# Side-chain replacements in a nanobody designed against sirohydrochlorin cobaltochelatase

The target is sirohydrochlorin cobaltochelatase from Betaproteobacteria.

Target sequence: MKGIVLFGHGARNAEWVEPFHRIRAAILARVPEVPVEMGFLELMRPTFAEAVDGLVARGVTEIVVVPVFMAAGSHVKKDLPLMAAEIMERHPQLEIAIAAAVGESPQVIDAMATYILGAAG

Starting nanobody, numbered sequentially along the chain: EVQLVESGGGVVQPGRSLRLSCAASGFTVSTFHLHWVRQAPGKGLEWIGNIEIGGETNYNPSLKSLVTISRDDSTNTLYLQMNSLRAEDTAIYYCARSIIPYSRDDSDFDSWGKGTLVTVSS

Computed backbone of the complex, before any changes:
């Protein structure tokens, strides 16, 4: 069974969680049967490891981690792969893959351009 | 068990087109990044391109006009379309899987097929 983790950096201000809730809700509205969790690097719960553990408890065996970032950075290229490798050692039947950061998706870039043009009038 | 099996290789005349297949088992092709890599006789590995999670394709700039990568989720299969083949395209062609985005380096690939030989000859 396949599941999704929306990966965020985390922030001290709790308001930063709200965009993740909106994204998760939009995904579930389209595909209600797919487990979707949020997971944060720091400062917020659930942590990435906690989000993965929750999906595994529901029988998920393949996870796509989607970094909700404007760009790939050391977290996507370095930290997240290391964290995923550590988790997979604890769950030998679990496979985790990491998608490109949402801000680097052509579909997302196009949507942002459309919104920006509308806002600028 | 994760497996990748290439097929469709063989002898082809210059200027012709060829489509290679990579049948995947033990995992869902849409959940991982999938790559094509080749090795010409006496040469190192050359990354051809990939299809990422979400469907974005990326290509080696020197090959971009000659190749197209696609994925069929219903048959769990990756494809490489090659056009206008030249003698220098003679190589063993491999499909490979990675779990990290932006990979171009073979050290980032966690599973490989055994390869299929393409010979471009008159």
């Amino acid at each position: 069974m396949k599941g999704i983790v929306l990966f965020g950096h985390g922030a001290r201000n709790a308001e930063w969680v709200e965009p993740f809730h909106r994204i998760r809700a939009a995904i579930l509205a389209r595909v209600p049967e797919v487990p979707v969790e949020m997971g944060f690097l720091e400062l917020m719960r659930p942590t990435f490891a906690e989000a993965v553990d929750g999906l595994v408890a529901r029988g998920v065996t393949e996870i796509v981690v989607v970094p909700v970032f404007m760009a790939a950075g050391s977290h996507v290229k370095k930290d997240l792969p290391l964290m995923a490798a550590e988790i997979m050692e604890r769950h030998p039947q679990l496979e985790i893959a990491i998608a490109a950061a949402v801000g680097e998706s052509p579909q997302v870039i196009d949507a942002m351009a459309t919104y920006i043009l509308g806002a600028a009038g | 068990e994760v497996q990748l099996v290439e097929s469709g290789g063989g002898v082809v005349q210059p200027g012709r087109s060829l489509r290679l297949s990579c049948a995947a088992s033990g995992f869902t092709v849409s959940t991982f990044h999938l790559h094509w890599v080749r090795q010409a006789p006496g040469k190192g590995l050359e990354w051809i391109g990939n299809i990422e999670i979400g469907g974005e394709t990326n290509y080696n700039p020197s090959l971009k006009s000659l190749v197209t990568i696609s994925r069929d989720d219903s048959t769990n299969t990756l494809y490489l379309q090659m056009n206008s083949l030249r003698a220098e395209d003679t190589a063993i062609y491999y499909c490979a899987r990675s779990i990290i985005p932006y990979s171009r380096d073979d050290s980032d690939f966690d599973s490989w097929g055994k390869g299929t030989l393409v010979t471009v000859s008159s």

All structures here are predicted, and every binding outcome is computed from their interfaces rather than measured.

## Round 1: I99P

Judged against the starting design, which is the first template, the I99P variant's predicted hold is far looser. In the binder's CDR3, I99 rests against target A97 and forms a backbone hydrogen bond with target I98. The variant has no reliable bound pose and is dropped. Proline lacks an amide hydrogen and restricts the backbone, so it probably disrupts this pairing with the target's strand.

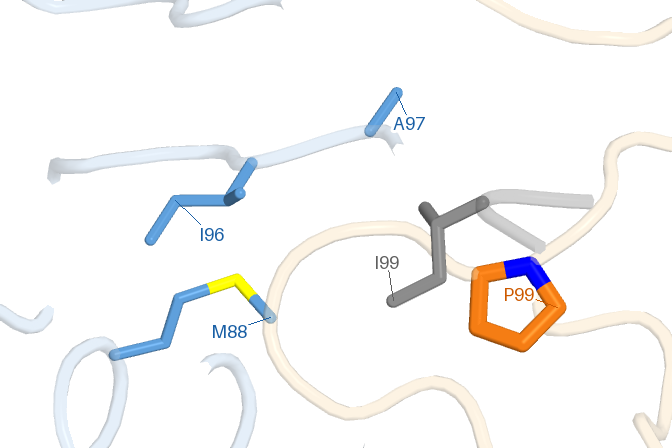
I99P laid onto the template's pose, with the old side chain gray, the new one orange and target M88, I96 and A97 blue. These views use one predicted model apiece and draw its polar contacts as dashes; the text follows the consensus of the predictions, so the two can differ.

## Round 2: T31N/I99F

With T31N/I99F present, the binder's hold is expected to loosen greatly. T31 in CDR1 hydrogen-bonds to target K2 and lies against K2 and V64, while binder I99 meets the target strand at A97 and I98. The variant cannot be placed with confidence, and neither replacement can be blamed separately. The template stands.

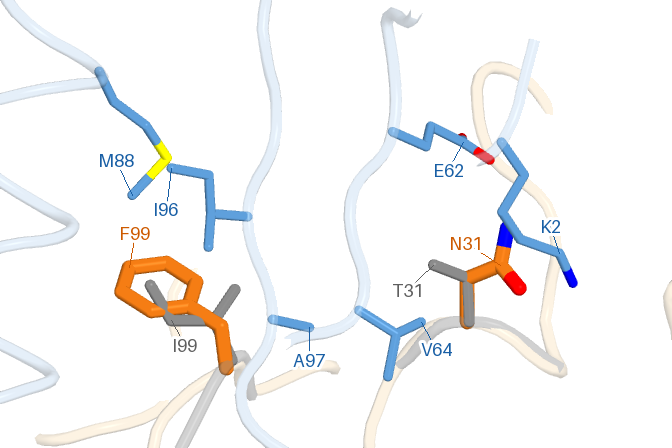
T31N/I99F laid onto the template's pose near target K2, E62, V64, M88, I96 and A97.

## Round 3: E56N

The verdict on E56N is improved predicted binding. Both side chains at this CDR2 position touch target P106, and the only new feature is an unfavorable approach of binder D110 to the similarly charged target E95. The contacts therefore do not explain the gain, although removing a negative charge near target E104 may help. This variant becomes the template.

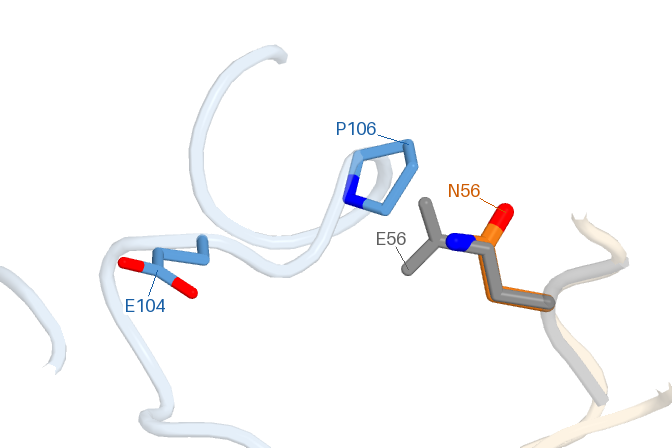
E56N beside target E104 and P106.

## Round 4: G26P

Compared with the template, the G26P variant's modelled hold is neither firmer nor looser. G26 in CDR1 only grazes target E62 and E95, and proline grazes E62 alone. This peripheral position seems to tolerate a stiffer backbone without benefiting, and the replacement is not kept.

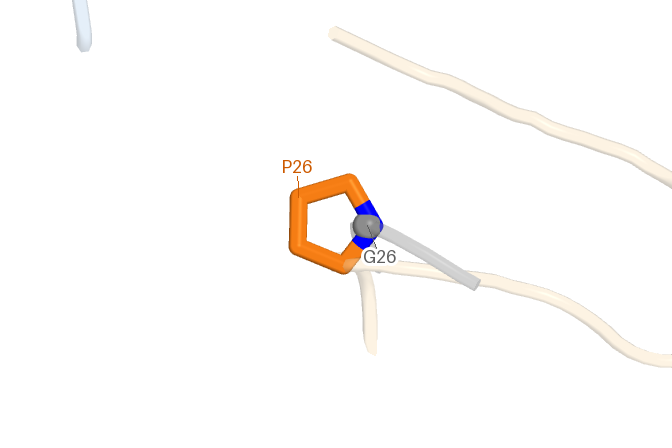
G26P, with no target residue close enough to be drawn.

## Round 5: R97N

Once R97N is introduced, the predicted hold weakens sharply. R97 in CDR3 forms a salt bridge with target E95, whereas the variant yields no trustworthy pose. Asparagine is neutral and much shorter, which suggests that the position needs arginine's charge, its reach or both. The template keeps R97.

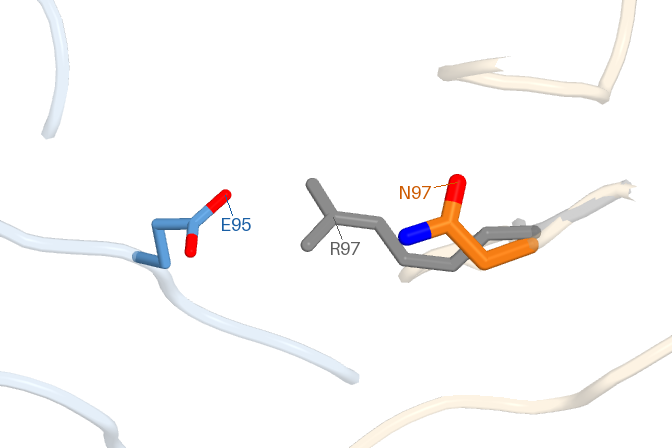
R97N laid onto the template's pose opposite target E95.

## Round 6: P101I

For P101I, the result is much poorer predicted binding. P101 in CDR3 fits against target I98, A99 and A100, where a strand gives way to a loop. Isoleucine is also nonpolar, yet no convincing complex emerges, so the ring's compact shape or its restraint on the backbone probably matters. Proline stays.

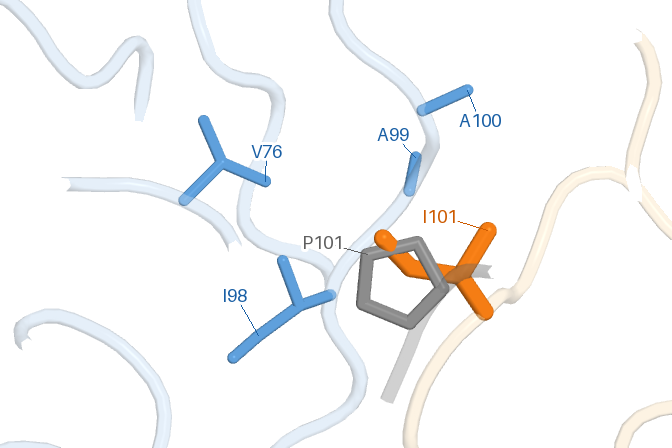
P101I with target V76, I98, A99 and A100.

## Round 7: F27L/F32Y

Set against the template, the F27L/F32Y variant's computed hold is far looser. In CDR1, F27 merely brushes target E62 and E95, while F32 presses against target E95 and A97. The variant has no dependable pose and is discarded. An added hydroxyl may fit poorly at position 32, or leucine may support the loop less well, but the pair cannot distinguish these explanations.

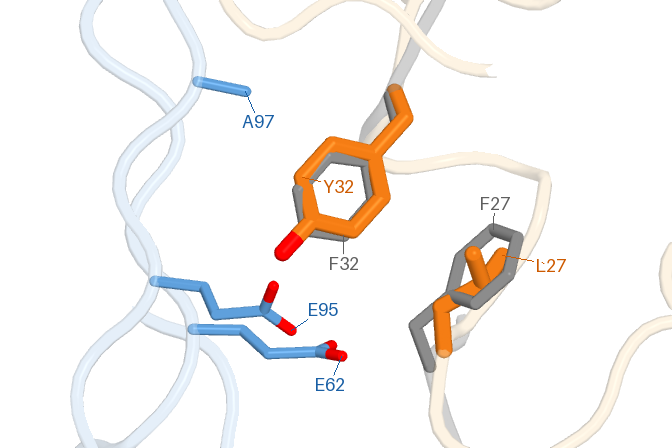
F27L/F32Y laid onto the template's pose near target E62, E95 and A97.

## Round 8: T31K/H33N

When the binder carries T31K/H33N, its hold is predicted to loosen markedly. In CDR1, N33 preserves histidine's hydrogen bond to the backbone of target I98, but K31 loses target K2 and touches only V64. Binder T28 trades its hydrogen bonding with target E62 for K2, binder S30 loses its bond to K2, and binder I99 gains contact with target I96. Repulsion between the new lysine and target K2 could drive this rearrangement, although H33N may contribute. Neither is kept.

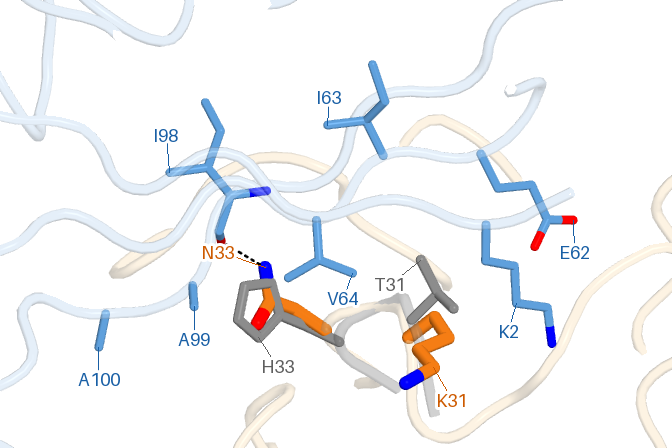
T31K/H33N with target K2, E62, V64 and I98 among the surrounding residues.

## Round 9: T31N

The outcome for T31N alone is improved predicted binding. Asparagine retains threonine's hydrogen bond to target K2 and its packing against K2 and V64, and adds a hydrogen bond to target E62. An amide can both donate and accept, which suits neighboring acidic and basic groups and apparently outweighs the loss of binder S30's bond to K2. T31N joins the template.

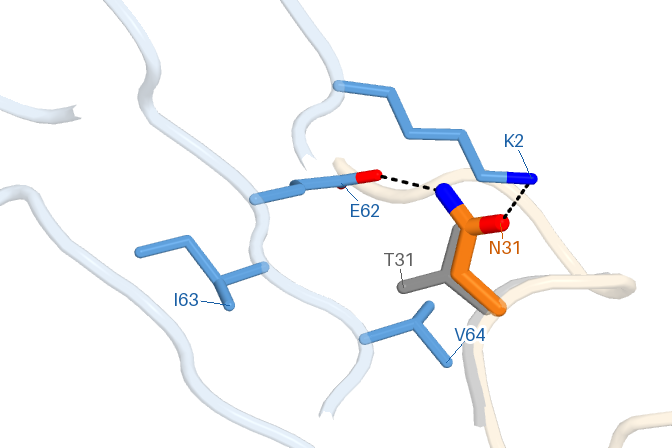
T31N with target K2, E62, I63 and V64.

## Round 10: F27R/P101M

Relative to the template, the F27R/P101M variant's predicted hold is much looser. Binder R27 forms salt bridges with target E62 and E95, which phenylalanine scarcely reaches. Where binder P101 touches target I98 and A99, methionine meets V76, P81 and I98 and makes a backbone hydrogen bond with I98.

However, binder T28 loses its hydrogen bonds to target E62, and binder F32 leaves target E95. The new contacts may come at the expense of a better CDR1 arrangement, though the cost cannot be assigned to either replacement. The template is unchanged.

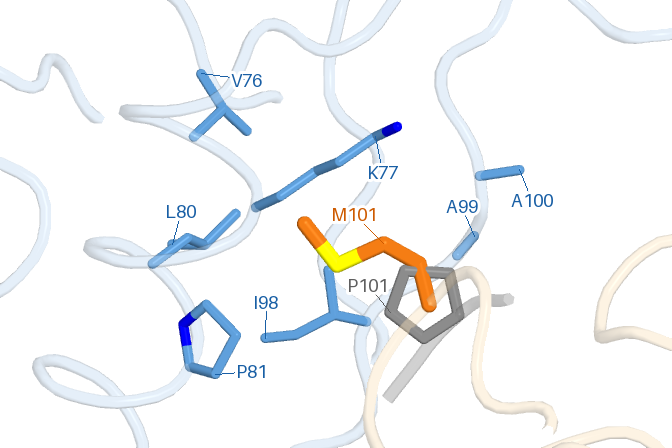
P101M with target V76, P81, I98 and A99 among its neighbors.

## Round 11: N31V

With N31V in place, the hold is expected to stay about the same. Valine gives up asparagine's hydrogen bonds to target K2 and E62 but sits against K2, E62 and V64. Close nonpolar packing seems able to compensate at this CDR1 position. The template retains N31.

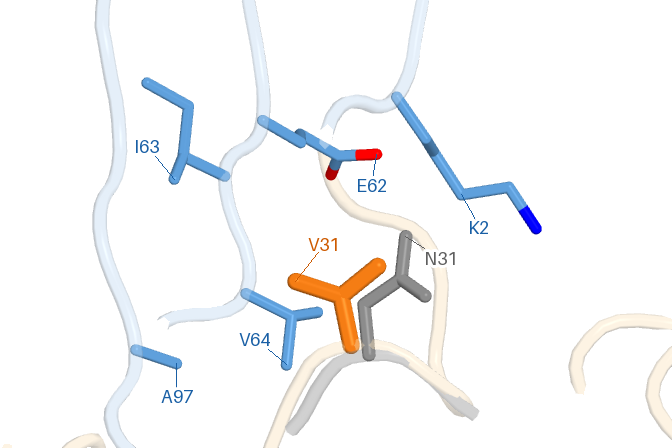
N31V with target K2, E62, I63, V64 and A97.

## Round 12: H33P/P101V

The verdict on H33P/P101V is far poorer modelled binding. Binder H33 hydrogen-bonds to the backbone of target I98, and binder P101 lies against target I98 and A99. The variant finds no reliable pose and is set aside. Proline cannot reproduce histidine's bond, and valine removes the ring at position 101, so either could unsettle contact with this strand.

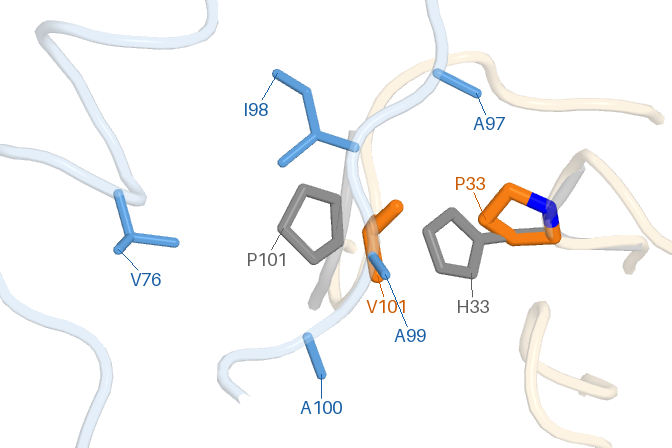
H33P/P101V laid onto the template's pose near target V76 and A97 to A100.

## Round 13: F32S/H33Y

Judged against the template, the F32S/H33Y variant's computed hold is far weaker. Binder F32 covers target E95 and A97 while binder H33 bonds to target I98, but the variant cannot be confidently positioned. Serine removes an aromatic surface and tyrosine may be too long for the backbone bond, with their separate effects unknown. Neither is carried forward.

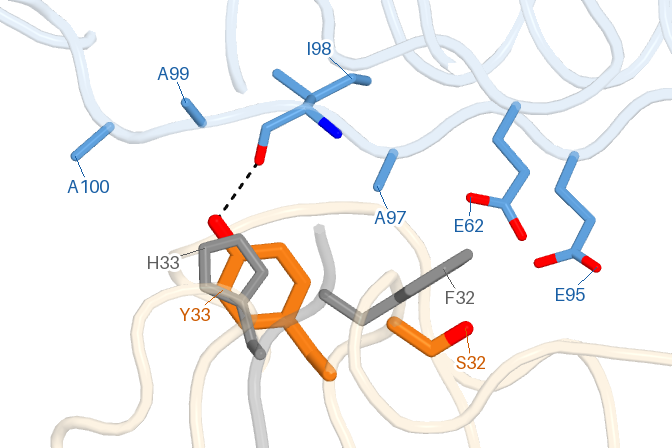
F32S/H33Y with target E62, E95 and A97 to A100.

## Round 14: Y102F

Given Y102F, the binder's hold is predicted to loosen greatly. Y102 in CDR3 nestles against target A72, K77, A100 and E104, and hydrogen-bonds to E104 and the backbone of target A101. Phenylalanine keeps only the packing against E104. Because the side chains differ by just a hydroxyl, that group probably anchors the whole ring. Tyrosine stays.

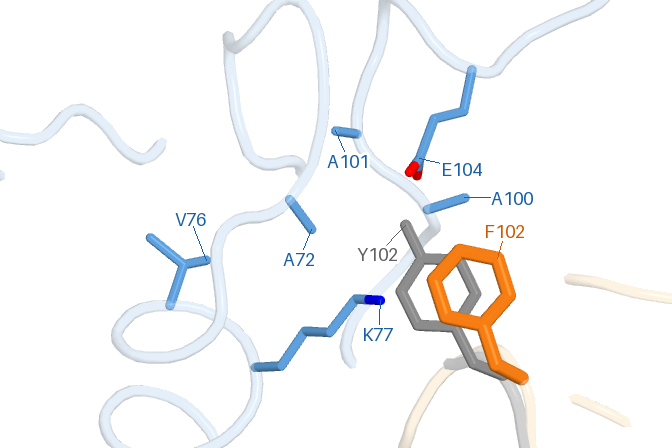
Y102F with target A72, V76, K77, A100, A101 and E104.

## Round 15: G26Y

For G26Y, the result is improved predicted binding. Like glycine, tyrosine at this edge of CDR1 only skims target E62 and E95, so the contacts offer no explanation. The variant becomes the template.

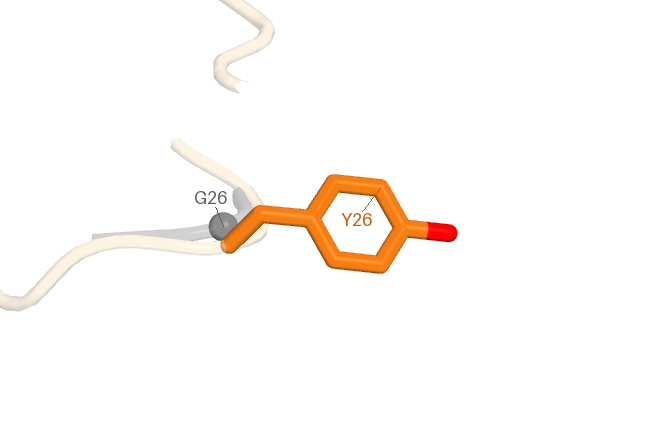
G26Y, with no target residue near enough to be shown.

## Round 16: I99F/D110S

Compared with the template, the I99F/D110S variant's predicted hold is firmer. In CDR3, F99 keeps the backbone hydrogen bond with target I98 and shifts its packing from target A97 to M88 and E95. S110 makes no steady target contact but removes a negative charge near E95. Aromatic packing against methionine and relief of repulsion may both contribute, and both replacements enter the template.

The design now contains T31N/I99F, the pair that fares badly in round 2. Its effect evidently depends on the background, which here also includes G26Y, E56N and D110S.

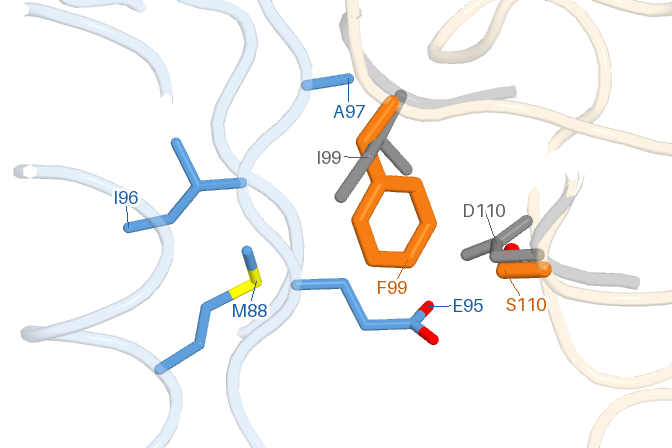
I99F/D110S with target M88, E95, I96 and A97.

## Round 17: H33M/N56H

With H33M/N56H present, the modelled hold loosens severely. In the template, H33 bonds to the backbone of target I98 and N56 touches target P106, while the variant gives no credible pose. Methionine's side chain cannot donate a hydrogen bond, a plausible cause, but the bulkier histidine in CDR2 may also interfere. The template stands.

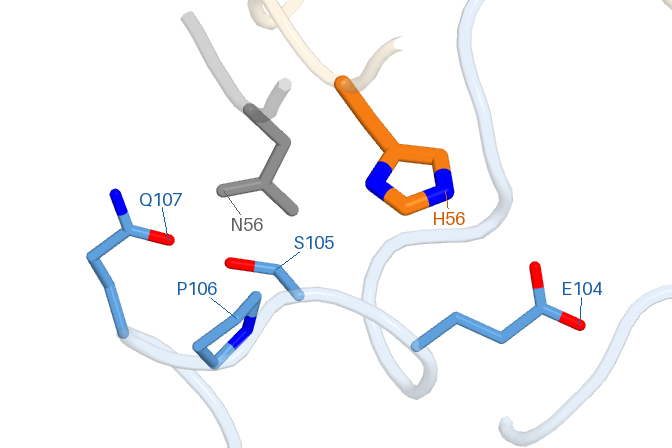
N56H with target E104, S105, P106 and Q107.

## Round 18: Y26G

The outcome for Y26G is essentially unaffected predicted binding. Tyrosine and glycine both make only glancing contact with target E62. The advantage seen in round 15 is thus not apparent in this background, which argues against a specific interface role for binder Y26. The template keeps tyrosine.

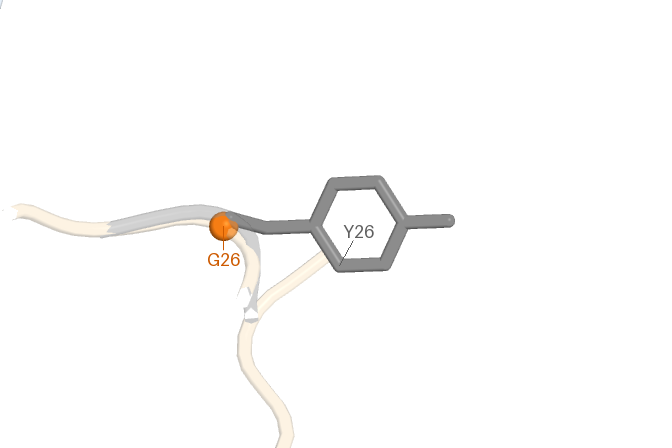
Y26G, with no target residue close enough to appear.

## The best design and what the target favors

The best design overall is that of round 16, which carries G26Y/T31N/E56N/I99F/D110S. Its interface is confidently modelled, and its predicted binding is far better than that of the start.

Final sequence: EVQLVESGGGVVQPGRSLRLSCAASYFTVSNFHLHWVRQAPGKGLEWIGNIEIGGNTNYNPSLKSLVTISRDDSTNTLYLQMNSLRAEDTAIYYCARSFIPYSRDDSDFSSWGKGTLVTVSS

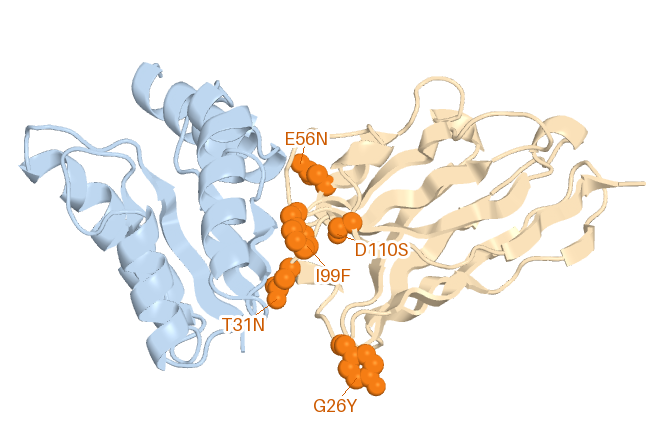
The final complex, with the target pale blue, the binder pale orange and the side chains that differ from the start as orange spheres.

The predictions favor a binder that engages the target strand from E95 to I98. This calls for a long, positive side chain at binder position 97 opposite E95, and a hydrophobic residue at 99 whose backbone can pair with I98. Binder F32 and H33 add aromatic packing and a hydrogen bond, although neither is replaced alone. Further along, the models favor proline at binder position 101 and tyrosine, with its hydroxyl, at 102. Binder I53 and I100, both untested, provide nonpolar contacts around target V64 and P81, respectively.

Near target K2, E62 and V64, the favored designs preserve the hydrogen bonds of binder T28 and place a compact, neutral residue such as asparagine or valine at 31. They also have neutral residues at binder positions 56 and 110, near acidic target groups, though the evidence for 110 comes from a paired replacement. The predictions argue against proline at 99, removing the arginine at 97 or the hydroxyl at 102, replacing P101, and gaining new contacts at the cost of those CDR1 already makes.